# Fitting a minibinder to ribonuclease VapC

The surface this 72-residue minibinder covers on ribonuclease VapC, from a Deltaproteobacteria bacterium, is mostly helical, with hydrophobic side chains lying beside several arginines. Nothing here is measured: structures and binding effects alike are computational predictions.

Target sequence: MIAFFDTSVHIGLLRGALSPAAVLREVGRAPIRLSPVVASELLRGTSGRTRRTVARLVRRLLPLEPPSWRECWIEAGWLLPRIFPDHEEVGLARLQNDALLALTARHTGAILLSRDAHFAAFRRHVPFALTTLG

Starting binder: MNEKEIDEILKIVDELDDIDVEDLSSRISYLSKKLPPKEFKQLVAFLFYLRMVRGQGGEAFKFIKKIYEELN

Each candidate carries one or two binder mutations and is compared with the current lead, which at first is the starting binder.

## The third helix and the hydrophobic patch

Problem: Hypothetically, would A45F make this binder worse at binding the target or better?

Solution: Far worse, by prediction. A45, on the binder's third helix, just grazes target P20. With phenylalanine there, no reliable binding arrangement emerges, which suggests too little room for a ring.

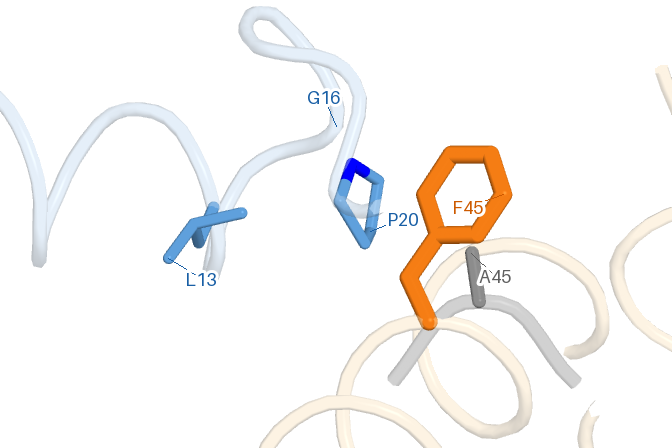
A45F near target L13, G16 and P20, with the old side chain gray, the new one orange and target residues blue. The close-ups each come from a single predicted structure, whose polar contacts are dashed; the discussion ignores those that don't recur across predictions.

Problem: Is L16M/V53A harmful or helpful?

Solution: Very harmful, the prediction says. Binder L16 only brushes target R60, whereas V53 rests against target I32 and L61. The candidate has no dependable placement. Alanine may leave a hydrophobic gap, though neither mutation is tested alone.

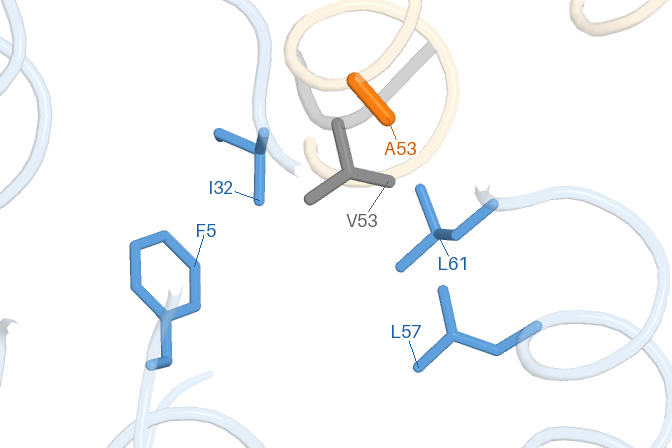
V53A beside target F5, I32, L57 and L61.

Problem: What happens to affinity for the target when M52Y/Y68E is introduced?

Solution: Predicted affinity falls sharply. Binder M52 lies against target P20, V23 and L24, while Y68, on the fourth helix, hydrogen-bonds to target S19 and covers P20. The modelled complex becomes uncertain; crowding at 52 or losing the ring at 68 could be responsible.

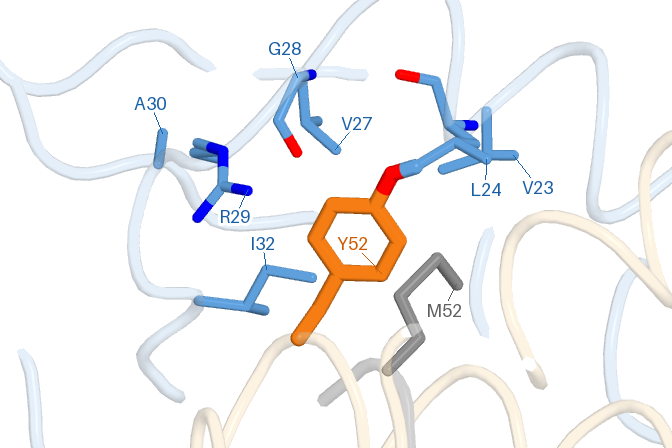
M52Y among target V23, L24, V27 and I32.

Problem: Does M52I make this binder stickier to the target?

Solution: No, it is predicted to be far less sticky, with no convincing fit. Isoleucine is hydrophobic too, but it branches near the backbone. The patch at target P20, V23 and L24 probably suits methionine's longer, flexible chain.

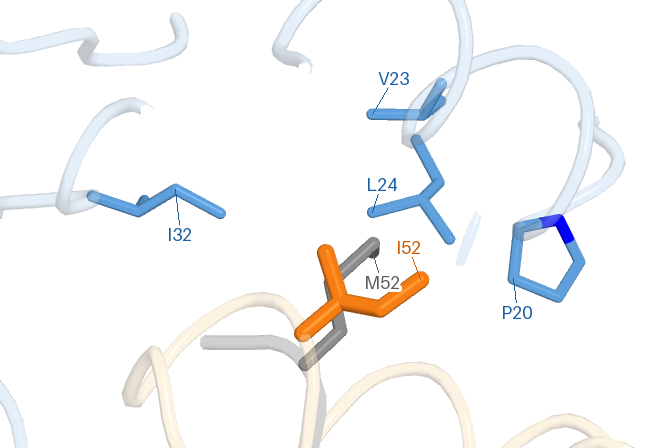
M52I, laid onto the earlier design's pose, near target P20, V23, L24 and I32.

## The arginine edge and its neighbors

Problem: Hypothetically, would R54E weaken binding or improve it?

Solution: Improve it greatly, in the model. Binder R54 hydrogen-bonds to the backbone of target R60 but puts two positive charges close together. E54 forms salt bridges with target R56 and R60, plausibly turning repulsion into attraction. Binder V53 also gains contact with target F5, although binder V13 loses a backbone hydrogen bond to R60. This candidate becomes the current lead.

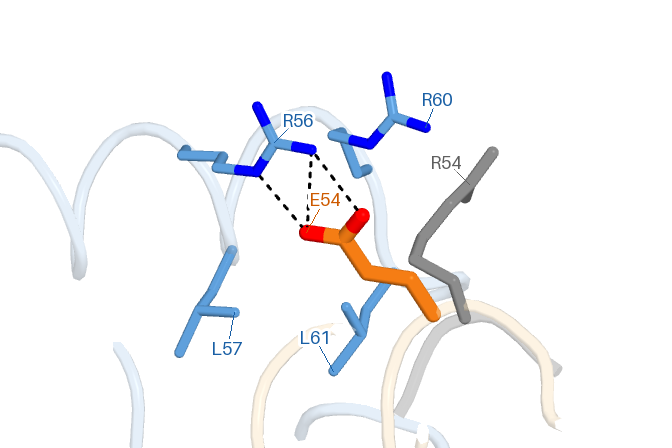
R54E beside target R56, L57, R60 and L61.

Problem: Is D14Y/Q56Y harmful or helpful?

Solution: Harmful, apparently, going by the prediction. Binder D14 has a salt bridge to target R56, which tyrosine hardly reaches. In the binder's loop, Q56 trades a hydrogen bond to the backbone of target G28 for packing against L24, R29 and I32. The added packing seems not to repay the polar losses.

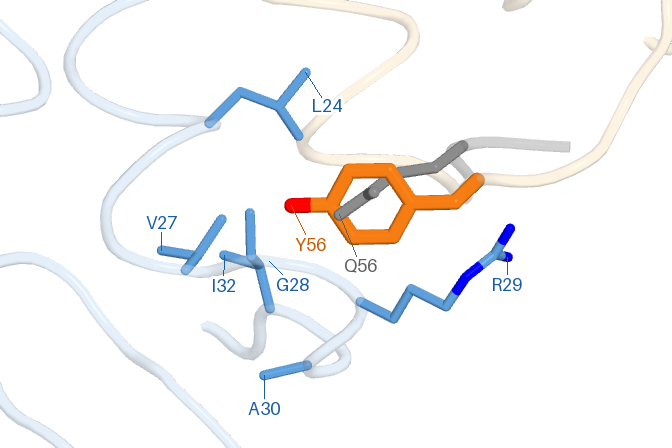
Q56Y near target L24, G28, R29 and I32.

Problem: What happens to affinity when M52S is introduced?

Solution: Computed affinity drops steeply, and the binder finds no trustworthy position. Small, polar serine presumably cannot cover target P20, V23 and L24 as methionine does.

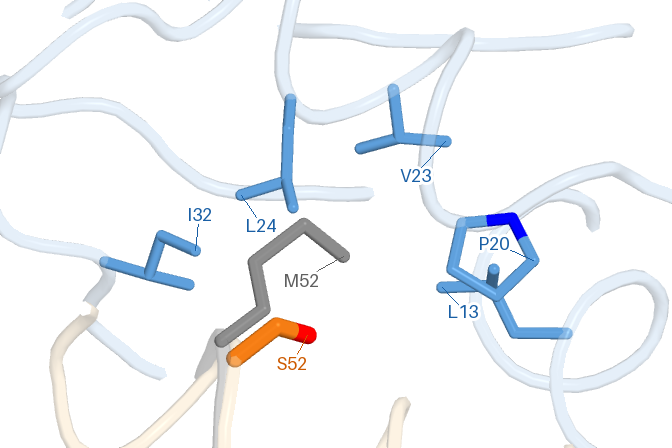
M52S facing target P20, V23 and L24.

Problem: Does L31F/E54R make this binder stickier?

Solution: No, far less sticky in the model. Position 31, on the binder's second helix, makes no lasting target contact either way. Restoring arginine at 54 removes the salt bridges to target R56 and R60. The binder shifts, and its D14 and M52 lose hold of target R56 and P20, respectively. Given the R54E result, the charge reversal is the likelier cause.

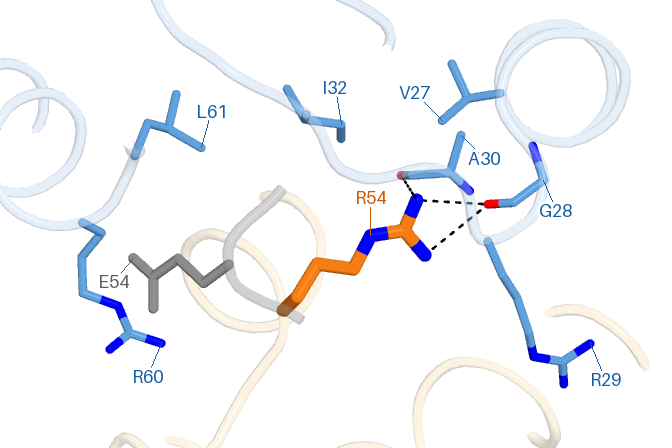
E54R with target R29, I32, R60 and L61.

Problem: Hypothetically, would D14E/K65P make binding worse or better?

Solution: Much worse, as predicted, with no credible complex. Binder D14 pairs with target R56, and binder K65 lies against target L24. Glutamate keeps the negative charge, whereas proline tends to break helices. Damage to the fourth helix is therefore a reasonable but unisolated explanation.

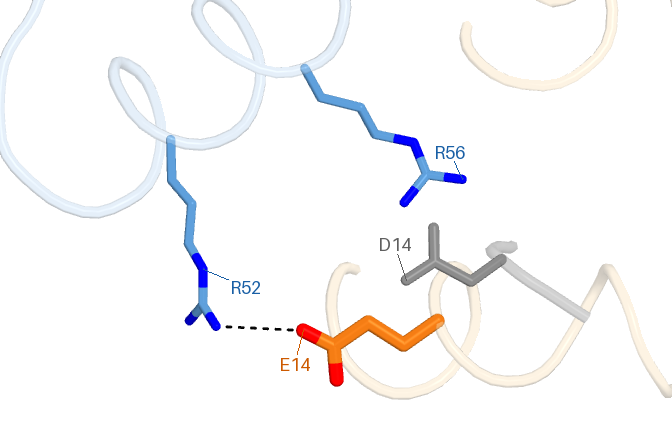
D14E near target R52 and R56.

Problem: Is F48Y/E54K harmful or helpful?

Solution: Severely harmful, by computation, leaving the binder's placement unresolved. Binder F48 covers target P20, A21 and L24, where an added hydroxyl may fit poorly. Lysine at 54 puts positive charge where glutamate paired with target R56 and R60. Either change could contribute.

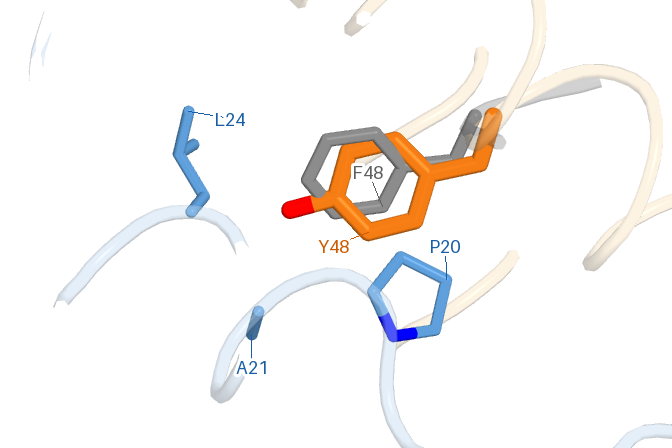
F48Y beside target P20, A21 and L24.

## The first helix, the rim and the core

Problem: What happens to affinity when D7E/Q42H is introduced?

Solution: Predicted affinity rises. On the binder's first helix, D7 has a salt bridge to target R52, while E7 keeps no regular contact. On the third, Q42 has no steady partner, while H42 lightly touches target L14, R15 and G16. These contacts do not clearly explain the gain. Both mutations pass into the current lead.

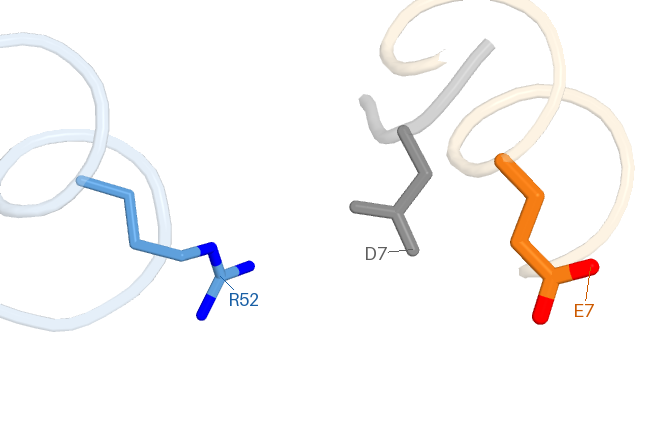
D7E near target R52.

Problem: Does L50Y/E54M make this binder stickier?

Solution: No, less sticky, according to the prediction. Binder L50 only skims target T53, R56 and L57; tyrosine packs against the last two and hydrogen-bonds to R56. M54 lies against target R60 and L61 but cannot form glutamate's salt bridges, a loss that probably outweighs the new contacts.

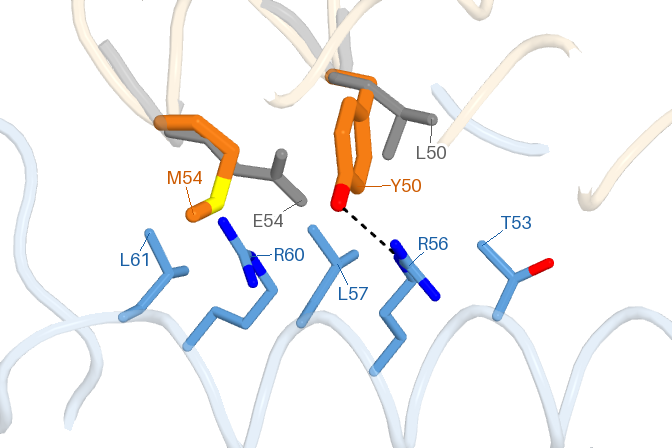
L50Y/E54M beside target T53, R56, L57, R60 and L61.

Problem: Hypothetically, would A45W/Q56M leave binding worse or better?

Solution: Far worse, in the model. Binder A45 now sits against target P20, and tryptophan extends that contact to G16, L18 and S19. M56 packs against target L24 and R29, giving up glutamine's hydrogen bonds to the G28 and A30 backbone. Binder Y49 also loses target L57. As with A45F, bulk at 45 may disturb the fit, though the lost bonds could matter too.

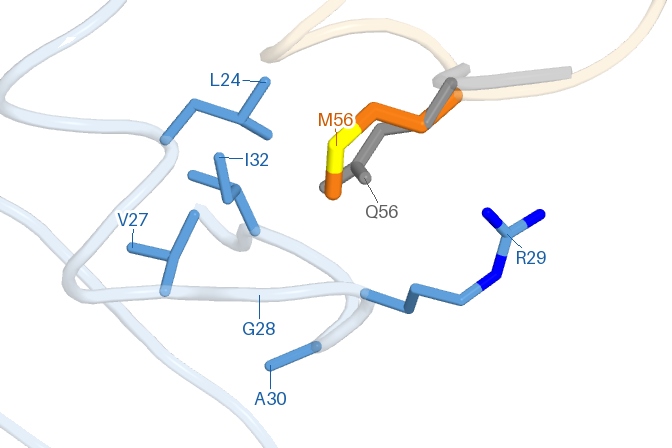
Q56M near target L24, G28, R29 and A30.

Problem: Is I6W/H42D harmful or helpful?

Solution: Harmful, it appears from the prediction. Binder position 6 leans on target R49 as either isoleucine or tryptophan. D42 gives up histidine's light contact with target L14, R15 and G16, and binder F46 loses its packing against L14. Loosening at this rim may account for the decline.

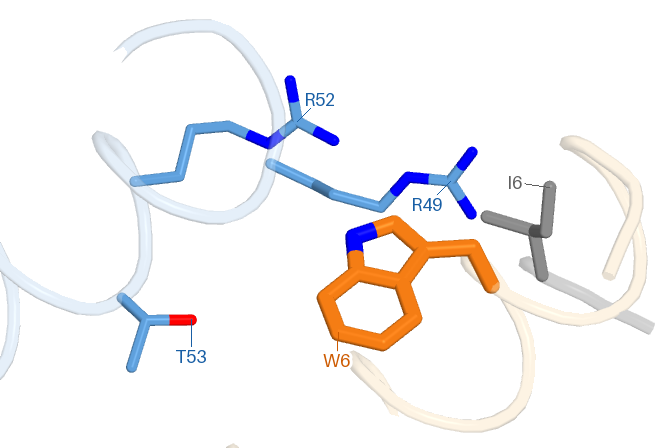
I6W near target R49, R52 and T53.

Problem: What happens to affinity when L16Y is introduced?

Solution: Modelled affinity falls. Binder L16 scarcely reaches target R56, and tyrosine makes no persistent contact. So small a contact change explains little; leucine may instead help the binder's own packing.

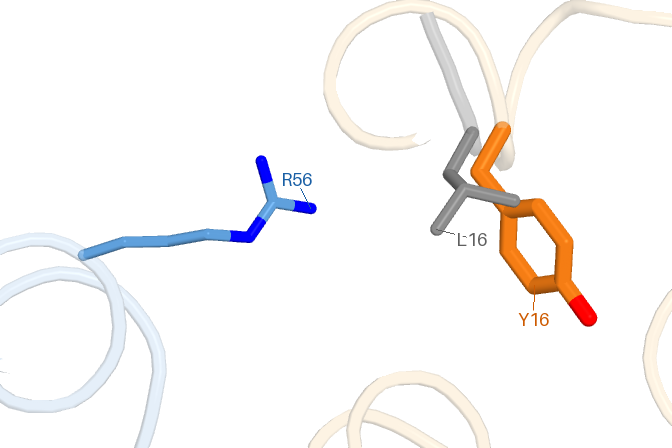
L16Y near target R56.

Problem: Does L16F/M52L make this binder stickier?

Solution: No, it is computed to be much less sticky. F16 loses leucine's faint contact with target R56. L52 still meets target V23 and L24 but misses P20, and binder Y49 loses target L57. Earlier candidates cast doubt on both an aromatic ring at 16 and any replacement for M52, so both may contribute.

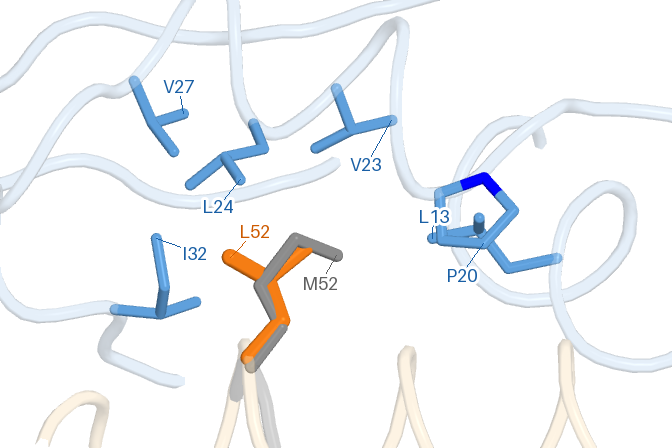
M52L among target P20, V23, L24 and I32.

Problem: Hypothetically, would I6K/L10S make binding worse or better?

Solution: Better, by prediction. Binder I6 packs against target R49, which K6 merely brushes. L10 has no stable target contact, and S10 just reaches R49. An unfavorable approach between binder R51 and target R60 also disappears, but L16Y loses that too and fares worse. The contacts leave the gain unexplained. This candidate becomes the current lead.

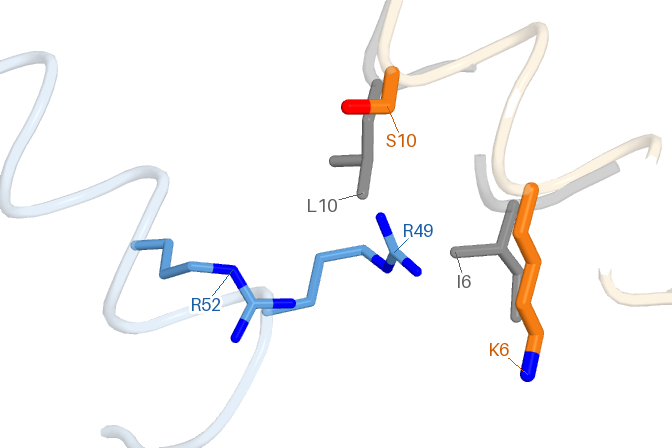
I6K/L10S near target R49 and R52.

## What the target wants

The best design overall carries I6K/D7E/L10S/Q42H/R54E. It is predicted to bind far better than the starting binder, with a confidently modelled interface.

Final binder: MNEKEKEEISKIVDELDDIDVEDLSSRISYLSKKLPPKEFKHLVAFLFYLRMVEGQGGEAFKFIKKIYEELN

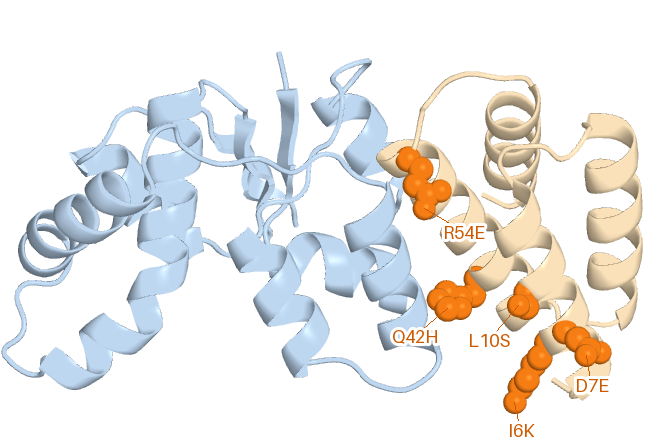
The final complex, with the target pale blue, the binder pale orange and side chains that differ from the start as orange spheres.

The predictions favor a hydrophobic third helix with a negative charge at its edge. Binder F48 and M52 cover the patch around target P20 and L24, V53 meets F5, I32 and L61, and F46 and Y49 cover L14, with Y49 also hydrogen-bonding to H10. Binder F61, K65 and Y68 add cover from the fourth helix, though F46, Y49 and F61 are never varied.

Position 54 provides the clearest gain, with glutamate pairing with target R56 and R60; binder D17 also pairs with R60. Polar side chains complete the rim: binder Q56 bonds to the backbone of target G28 and A30, and in the final model H42 bonds to that of L14. Polar residues at 6 and 10 are favored as a pair, for unclear reasons.

The predictions argue against replacing M52, placing a large ring at 45 or 16, or giving up the negative charge at 54. Evidence against shrinking V53, replacing Q56 or putting proline at 65 comes only from paired mutations. Extra packing repeatedly fails to improve predicted binding when it comes with the loss of salt bridges or backbone hydrogen bonds.